Q: How can a binder bury the greasy parts of a surface when acidic side chains, which prefer water or a polar partner, lie right beside them? That is the problem posed by this site on a DUF3883 domain-containing protein from Limosilactobacillus reuteri. The binder is a nanobody, numbered sequentially rather than by an antibody scheme.

Target sequence: MTGLQGEHFVMKYERNQLKGYKKLQHKIEQVSVTKGDGLGFDVLSFNTDGSEKHIEVKTTTDKKNTPFHISQNELLYSKEESSSYWLYRVYDLNGDPKIKKYHGNLENYFSFTPTSYISSEKETR

Starting nanobody: QVQLVESGGGSVQAGGSLRLSCAASGYLSDLALVAWFRQAPGKGDERVAVIFTRSGITNYADSVKGRFTISQDNAKNTVYLQMNSLKPEDTALYYCASVGRGTRPGGGVNWGQGTQVTVSS

Predicted starting complex, target first:
């Protein structure tokens, strides 16, 4: 719920940023709704020159420095497609929502702590 | 707008192998990635594999690691999914998706129609 509200806020923000560029504005897409988390970002948008923005949205009702979770695929995407990749932190969602934007490889901006493990039965013999 | 056409689906017995193809109408070098998804009856979509077309780096769902291999042939603008040691739970409609490279105009998110894979016991 919070995540979808944040994505809606980003969709509205991006449409406004492309005011006057109707062909690009029409192409903005909430990719996470059509395929979930499979592609490694949530919103497809554009710069005014037509180049694509691949936006991951992380939302909180709290302050912008609140820790957030990121998948291995999302982090890998930020490294492999750093020129097009953006992280938008939507914060203070239920008050006066704001966006902090980060462009490119997320390893340049954040420290990461592993939080889960995949378990497999060991091979015997 | 890149169009994607899947082929190679079919019926196979458990333990068997199939190779799926995802043929792109444009250059793979204009894409950021190609991914394979599957949709089993009564289930949501699952991403099974992804390849980043410039670097060749791949990632897989846990359910298929060690059995499936994604690869690309840039000369044919085709991405493959080699599926080995198939199980009945791998039965699904398999389809590919692509994302355009964000430093180039156009591309967007594109989806194929899918190819059916059926694995019998």
């Amino acid at each position: 719920m919070t995540g979808l509200q944040g994505e809606h806020f980003v969709m509205k923000y991006e449409r406004n940023q492309l005011k006057g560029y109707k062909k690009l504005q029409h192409k903005i897409e909430q990719v996470s709704v059509t395929k979930g988390d499979g592609l490694g970002f949530d919103v497809l948008s554009f710069n005014t020159d037509g180049s694509e923005k691949h936006i991951e949205v992380k939302t909180t009702t709290d302050k912008k420095n609140t820790p957030f979770h990121i998948s291995q695929n999302e982090l890998l995407y930020s490294k492999e497609e750093s020129s097009s990749y953006w992280l938008y932190r939507v914060y203070d969602l239920n008050g006066d929502p704001k966006i902090k934007k980060y462009h490119g490889n997320l390893e340049n901006y954040f420290s990461f702590t592993p939080t889960s493990y995949i378990s497999s039965e060991k091979e015997t013999r | 707008q890149v169009q994607l056409v899947e082929s190679g689906g079919g019926s196979v017995q458990a333990g068997g192998s199939l190779r799926l193809s995802c043929a792109a109408s444009g250059y793979l070098s204009d894409l950021a990635l190609v991914a394979w998804f599957r949709q089993a009856p009564g289930k949501g979509d699952e991403r099974v594999a992804v390849i980043f077309t410039r670097s060749g780096i791949t990632n897989y769902a846990d359910s298929v690691k060690g059995r499936f291999t994604i690869s690309q042939d840039n000369a044919k603008n085709t991405v493959y999914l080699q599926m080995n040691s198939l199980k009945p739970e791998d039965t699904a409609l398999y389809y590919c998706a692509s994302v355009g490279r964000g430093t180039r105009p156009g591309g967007g998110v594109n989806w194929g129609q899918g190819t059916q894979v059926t694995v019998s016991s």

A: The site combines a helical face, carrying target N73, L76, Y77 and E80, with loops around target L39 and a strand bearing target E52. All structures and outcomes here are computed by a predictive model, not measured. Each mutant is compared with the parent, the best design up to that point.

Q: Binder F52, in CDR2, rests against target L76, Y77 and E80. What does F52->E do?

A: Predicted binding is reduced, and the mutant has no reliable placement on the target. The change probably costs twice, removing a ring that covers nonpolar surface and bringing a negative charge near target E80.

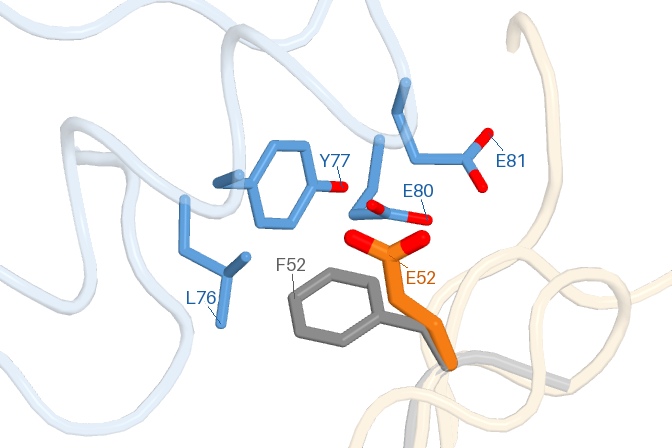
Binder F52->E overlaid on the parent's pose near target L76, Y77, E80 and E81, with the old side chain gray, the new one orange and target residues blue. The close-ups each come from a single predicted structure, whose polar contacts are dashed; the text counts only contacts that most of the models share.

Q: Binder S55, also in CDR2, hydrogen-bonds to target E80. How does S55->D fare?

A: It is expected to be a weaker binder, with an uncertain pose. A serine hydroxyl can donate a hydrogen bond to glutamate, whereas a charged aspartate cannot and would likely repel it.

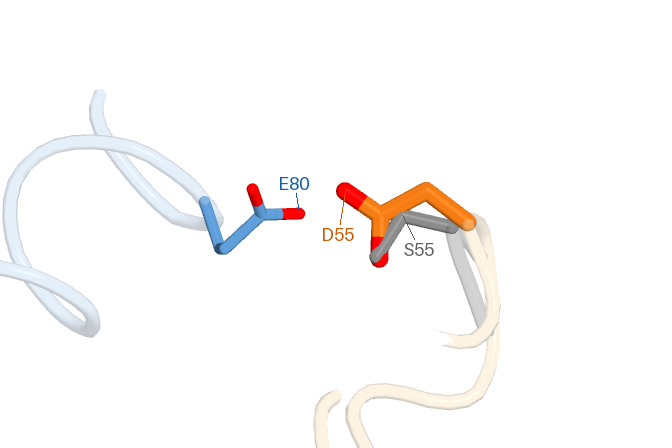
Binder S55->D beside target E80, overlaid on the parent's pose.

Q: In CDR3, the backbone of binder G108 hydrogen-bonds to target E52. What about G108->R?

A: Predicted affinity falls, and no dependable complex emerges. Although arginine complements the target's charge, the loop may need glycine's small size or backbone freedom to make this bond.

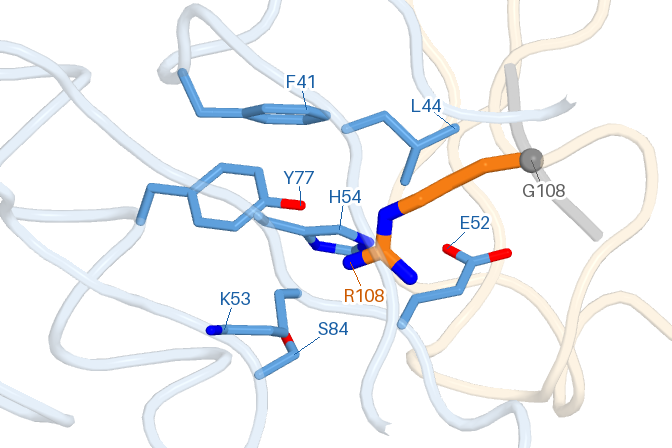
Binder G108->R overlaid on the parent's pose, near target F41, E52, H54 and their neighbours.

Q: What if F52->W puts a larger ring against target L76, Y77 and E80?

A: Predicted binding is essentially unchanged, so the parent keeps phenylalanine. Tryptophan meets the same target residues, which suggests that a broad, mostly nonpolar ring does the job and extra area adds little.

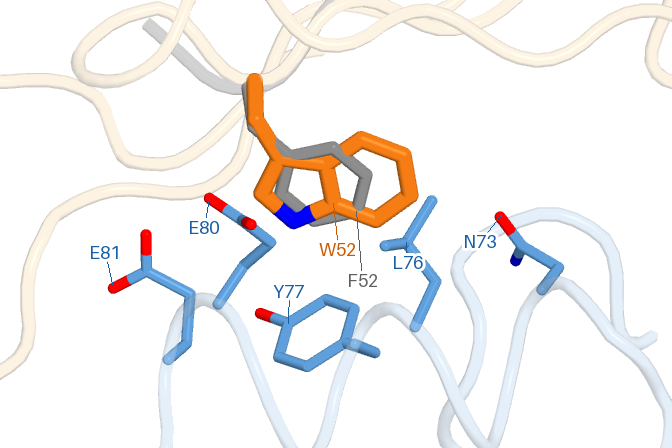
Binder F52->W among target N73, L76, Y77, E80 and E81.

Q: How does G108->H behave, at the glycine whose backbone bonds to target E52?

A: This mutant is expected to be a weaker binder, and its position on the target is unresolved. Histidine and arginine differ in shape and charge, so the shared problem is probably the loss of glycine's compactness or flexibility.

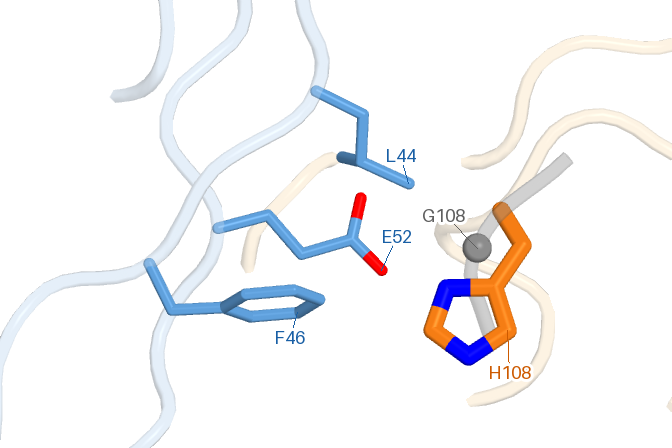
Binder G108->H near target L44, F46 and E52.

Q: Binder L33, in CDR1, leans on target Y77. What follows from L33->G?

A: Predicted affinity falls, with no trustworthy pose. Removing the leucine side chain likely uncovers part of the target's tyrosine ring, and glycine may also loosen CDR1.

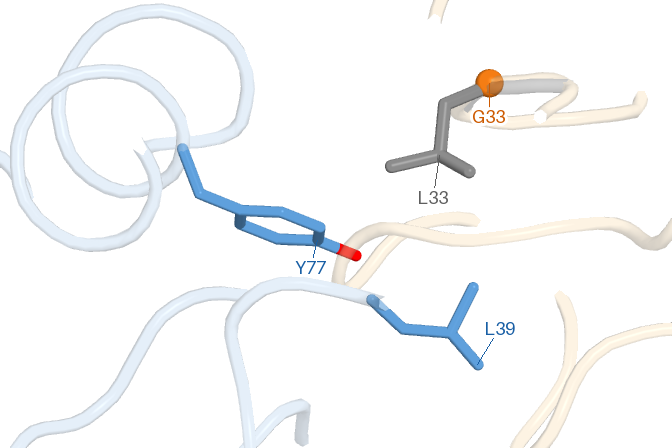
Binder L33->G overlaid on the parent's pose, with target L39 and Y77.

Q: Binder G100, in CDR3, only grazes target E52 and H54. What is the effect of G100->F?

A: Predicted binding stays about the same, and the change is not kept. The ring still only skims those residues, while binder G102 and G107 gain backbone hydrogen bonds to target E81 and E52, respectively. The position seems to have room for bulk but little for it to grip.

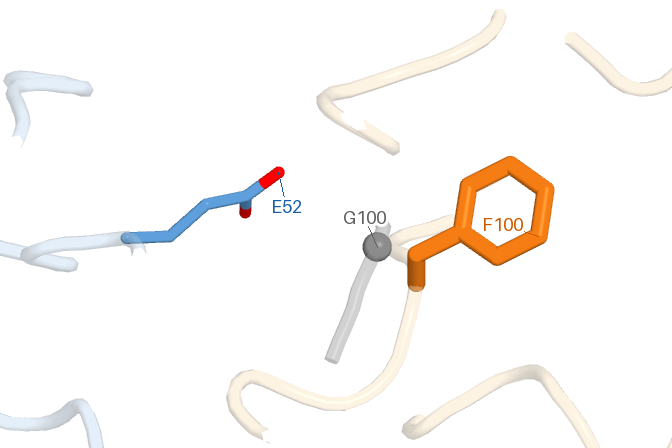
Binder G100->F near target E52.

Q: Binder I57, in CDR2, contacts target L76. What happens with I57->A?

A: Predicted binding is improved, and this mutant becomes the parent. Alanine lies against target E80 instead, and binder F52 now also reaches target E81. Elsewhere, binder Y95 loses target K35 and binder W111 loses target L39. A smaller side chain may let CDR2 settle better against the helix, though the mixed gains and losses do not establish that.

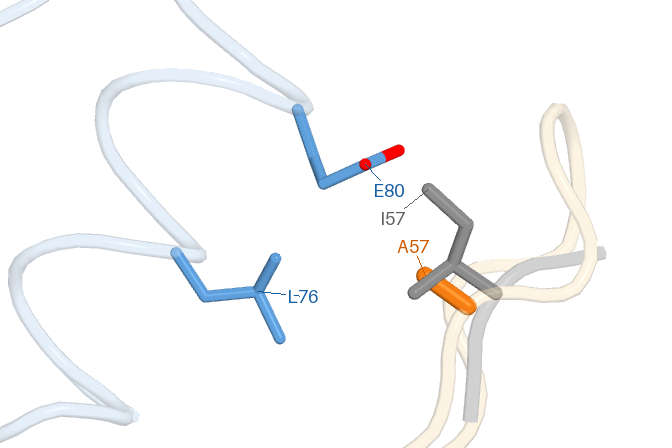
Binder I57->A with target L76 and E80.

Q: Binder F52 now touches target L76, Y77, E80 and E81. What does F52->Y give?

A: Predicted affinity falls sharply, and the placement is unreliable. Tyrosine adds only a hydroxyl, but at the ring's tip that group may be crowded or buried without a partner. Tryptophan's tolerance in the earlier parent suggests that overall size is not the issue.

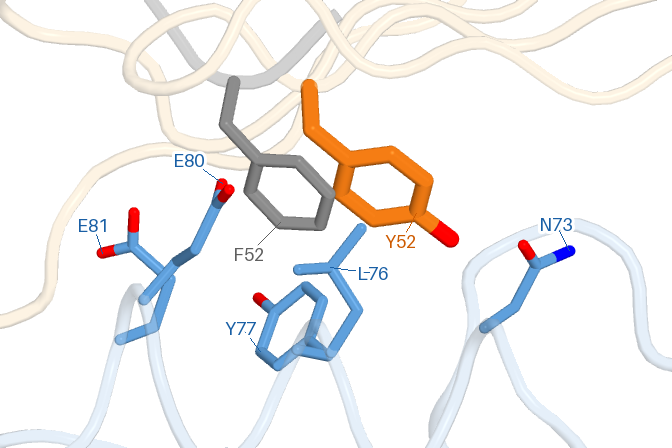
Binder F52->Y surrounded by target N73, L76, Y77, E80 and E81.

Q: And F52->L, an aliphatic side chain in place of the ring on that same helical patch?

A: Predicted binding is reduced. Leucine keeps target L76, Y77 and E80 but not E81. Binder A32 gains target Y77, binder L33 gains target L39, and binder S55 makes a backbone hydrogen bond to target E80. However, binder F37 loses target G38, and binder R47 loses both its packing and its hydrogen bond with target N73. Leucine probably fills the space less well than a flat ring, shifting the whole interface.

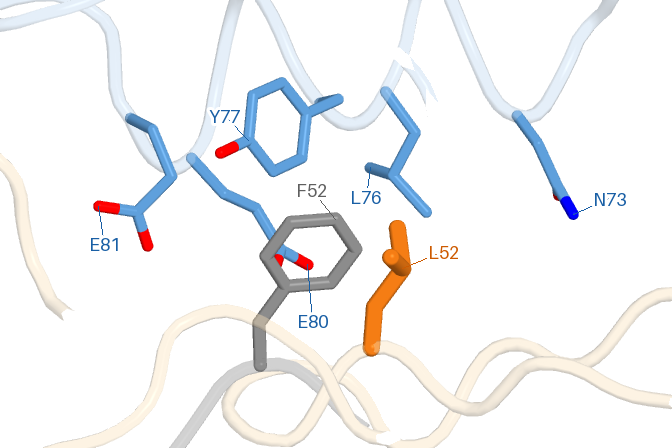
Binder F52->L with target N73, L76, Y77, E80 and E81.

Q: Binder V50, in CDR2, makes only glancing contact with target N73. How does V50->T compare?

A: Predicted affinity rises, so the change is carried forward alongside I57->A. Threonine itself still hardly meets target N73, but binder N59 now rests against that residue, while binder R47 loses its hydrogen bond to it. A hydroxyl on a valine-shaped side chain may suit this polar neighbourhood, though the contacts offer no clear explanation.

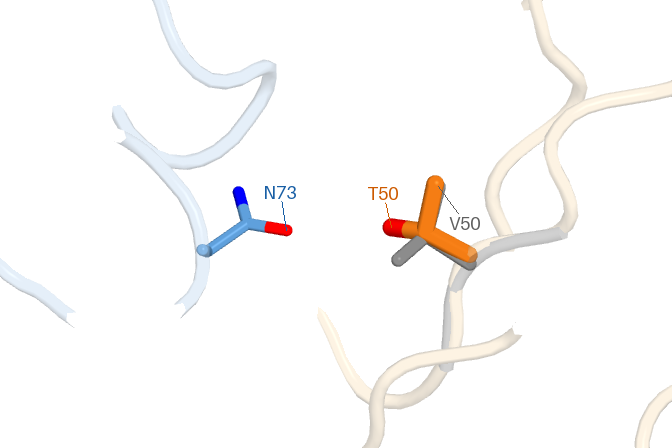
Binder V50->T near target N73.

Q: Binder A35, in CDR1, just brushes target L39. What comes of A35->N?

A: The mutant is expected to be a much weaker binder and has no settled pose. A larger, polar amide probably fits badly beside the target's leucine, or disturbs the nanobody's own packing. Light contact need not mean spare room.

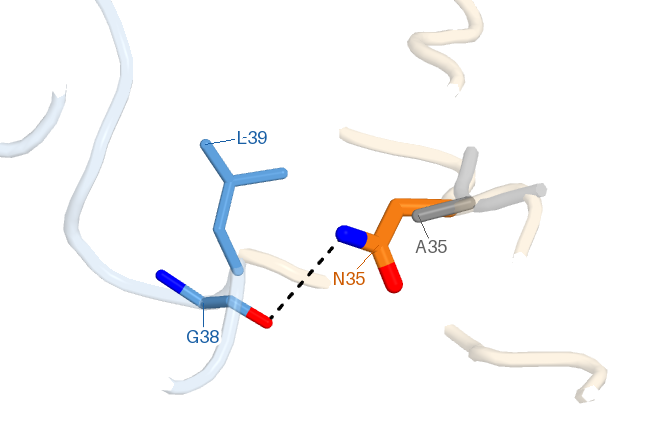
Binder A35->N next to target G38 and L39.

Q: Binder A32, also in CDR1, sits against target E81. What does A32->I do?

A: Predicted binding is greatly reduced, leaving the arrangement of the complex in doubt. The likely cause is that a branched side chain crowds a space suited to a methyl group and shields the target's glutamate from water.

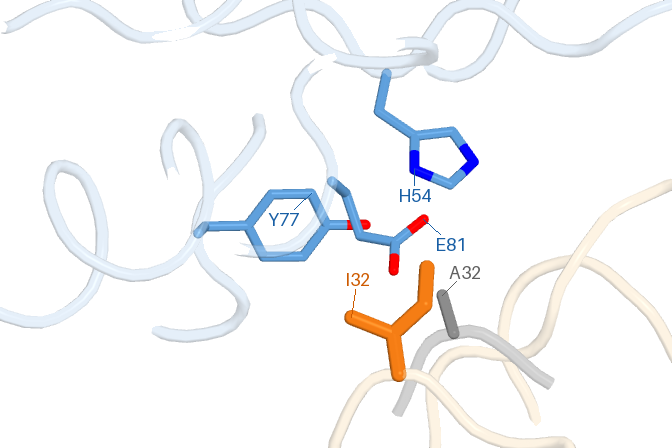
Binder A32->I near target H54, Y77 and E81.

Q: Back at the ring touching target L76, Y77, E80 and E81, what about F52->D?

A: Predicted affinity drops steeply, with no credible pose. Like glutamate, aspartate gives up the nonpolar cover and would place a negative charge close to the target's acids.

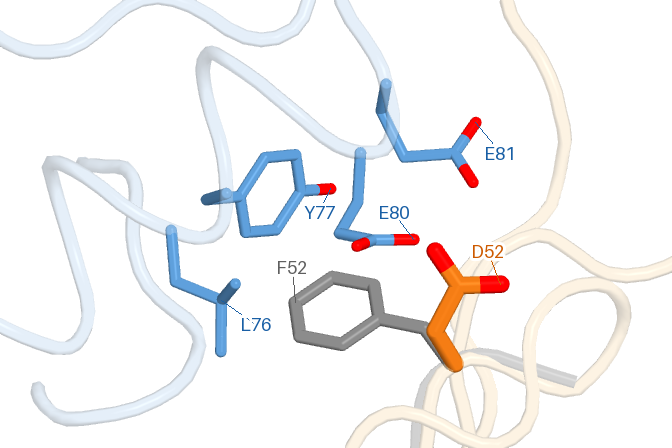
Binder F52->D overlaid on the parent's pose, facing target L76, Y77, E80 and E81.

Q: How does A32->Y fare, replacing the methyl that meets target E81?

A: It is expected to be a far weaker binder, again without a reliable placement. Tyrosine could in principle hydrogen-bond to glutamate, but taken with isoleucine, the result points to a lack of space.

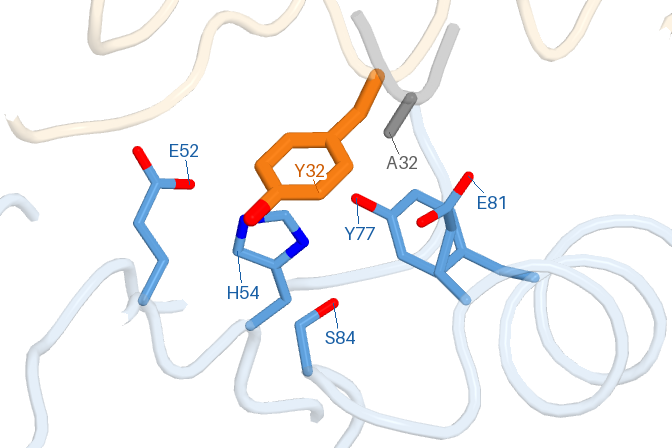
Binder A32->Y among target E52, H54, Y77, E81 and S84.

Q: The parent now includes V50->T. What does F52->Y do in this background, where the ring touches target L76, Y77, E80 and E81?

A: Predicted binding is strongly reduced here too, and the pose remains uncertain. The same outcome in both backgrounds supports the idea that the ring's tip has no suitable place for a hydroxyl.

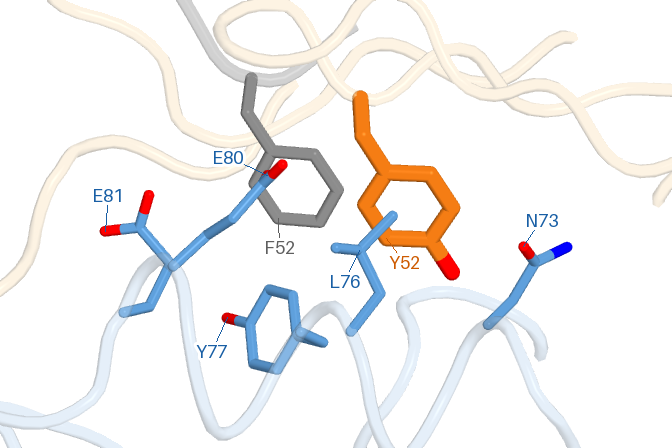
Binder F52->Y in the parent carrying T50, with target N73, L76, Y77, E80 and E81.

Q: Binder R101, in CDR3, forms a salt bridge with target E81. What is the result of R101->L?

A: Predicted affinity holds roughly level, and the parent keeps arginine. Leucine scarcely reaches target E81, but binder R54 forms a salt bridge with it instead. That replacement may mask the loss, or the original bridge may contribute little.

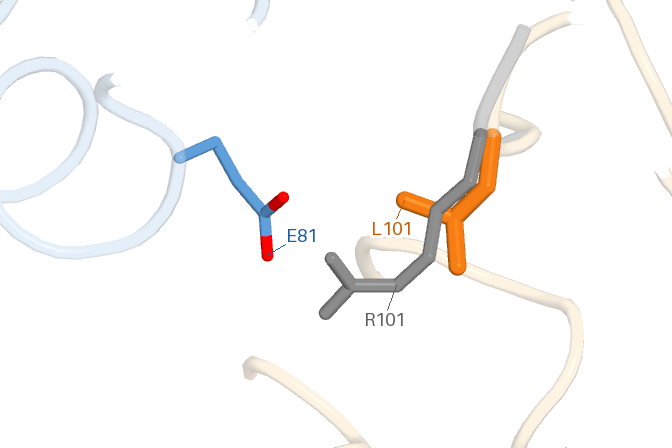
Binder R101->L near target E81.

Q: Binder N59, in CDR2, lies against target N73. What happens with N59->T?

A: Predicted binding is greatly improved, and the mutant becomes the parent. Threonine keeps the packing and adds a hydrogen bond to target N73. Binder F37 also gains target V33 and binder R47 forms a salt bridge with target D37, while binder W111 loses target K35. The short, branched side chain plausibly holds its hydroxyl where the target's amide can use it, helping the nanobody framework seat against the target's loop.

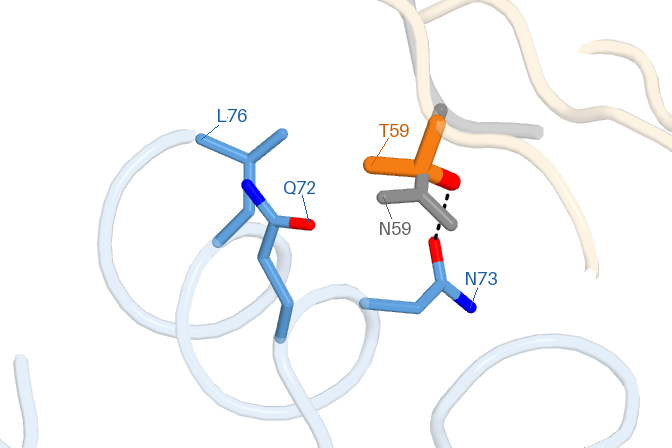
Binder N59->T with target Q72, N73 and L76.

Q: Which design is best overall?

A: The one combining I57->A, V50->T and N59->T, all in CDR2. It is expected to be a much stronger binder than the start, and its interface is modelled with confidence.

Final nanobody: QVQLVESGGGSVQAGGSLRLSCAASGYLSDLALVAWFRQAPGKGDERVATIFTRSGATTYADSVKGRFTISQDNAKNTVYLQMNSLKPEDTALYYCASVGRGTRPGGGVNWGQGTQVTVSS

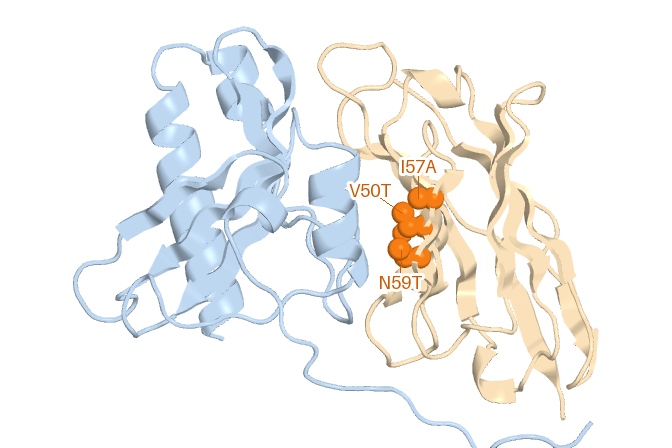
The whole final complex, with the target pale blue, the binder pale orange and side chains that differ from the start as orange spheres.

Q: What does this target want from a binder?

A: On the helical face, the predictions favor a large, mostly nonpolar ring at binder position 52, phenylalanine or tryptophan, covering target L76, Y77 and E80. Around it they favor leucine at binder 33 against target Y77, serine at binder 55 bonding to target E80, and alanine over isoleucine at binder 57. Near target N73 they favor threonine at binder 59, which bonds to it directly, and at binder 50, which seems to act indirectly.

The rest of the modelled grip comes from the framework and CDR3. Binder F37, V99, V109 and W111 gather around target L39, and binder R47 pairs with target D37. These positions are not varied here, so their nonpolar and positive character is supported by contacts alone. Binder G108 supplies a backbone bond to target E52 and is best left as glycine.

The predictions disfavor acids at binder 52 and 55, tyrosine or leucine at binder 52, and stripping the side chain from binder 33. They also disfavor the larger residues tried at binder 32, 35 and 108, even when charge or hydrogen bonding looks promising. Binder 100 and 101 tolerate the changes tried without a predicted gain. Overall, the predictions favor nonpolar cover for the target's greasy patches, short hydroxyl side chains for its polar ones, and small residues where the surfaces appear to meet closely.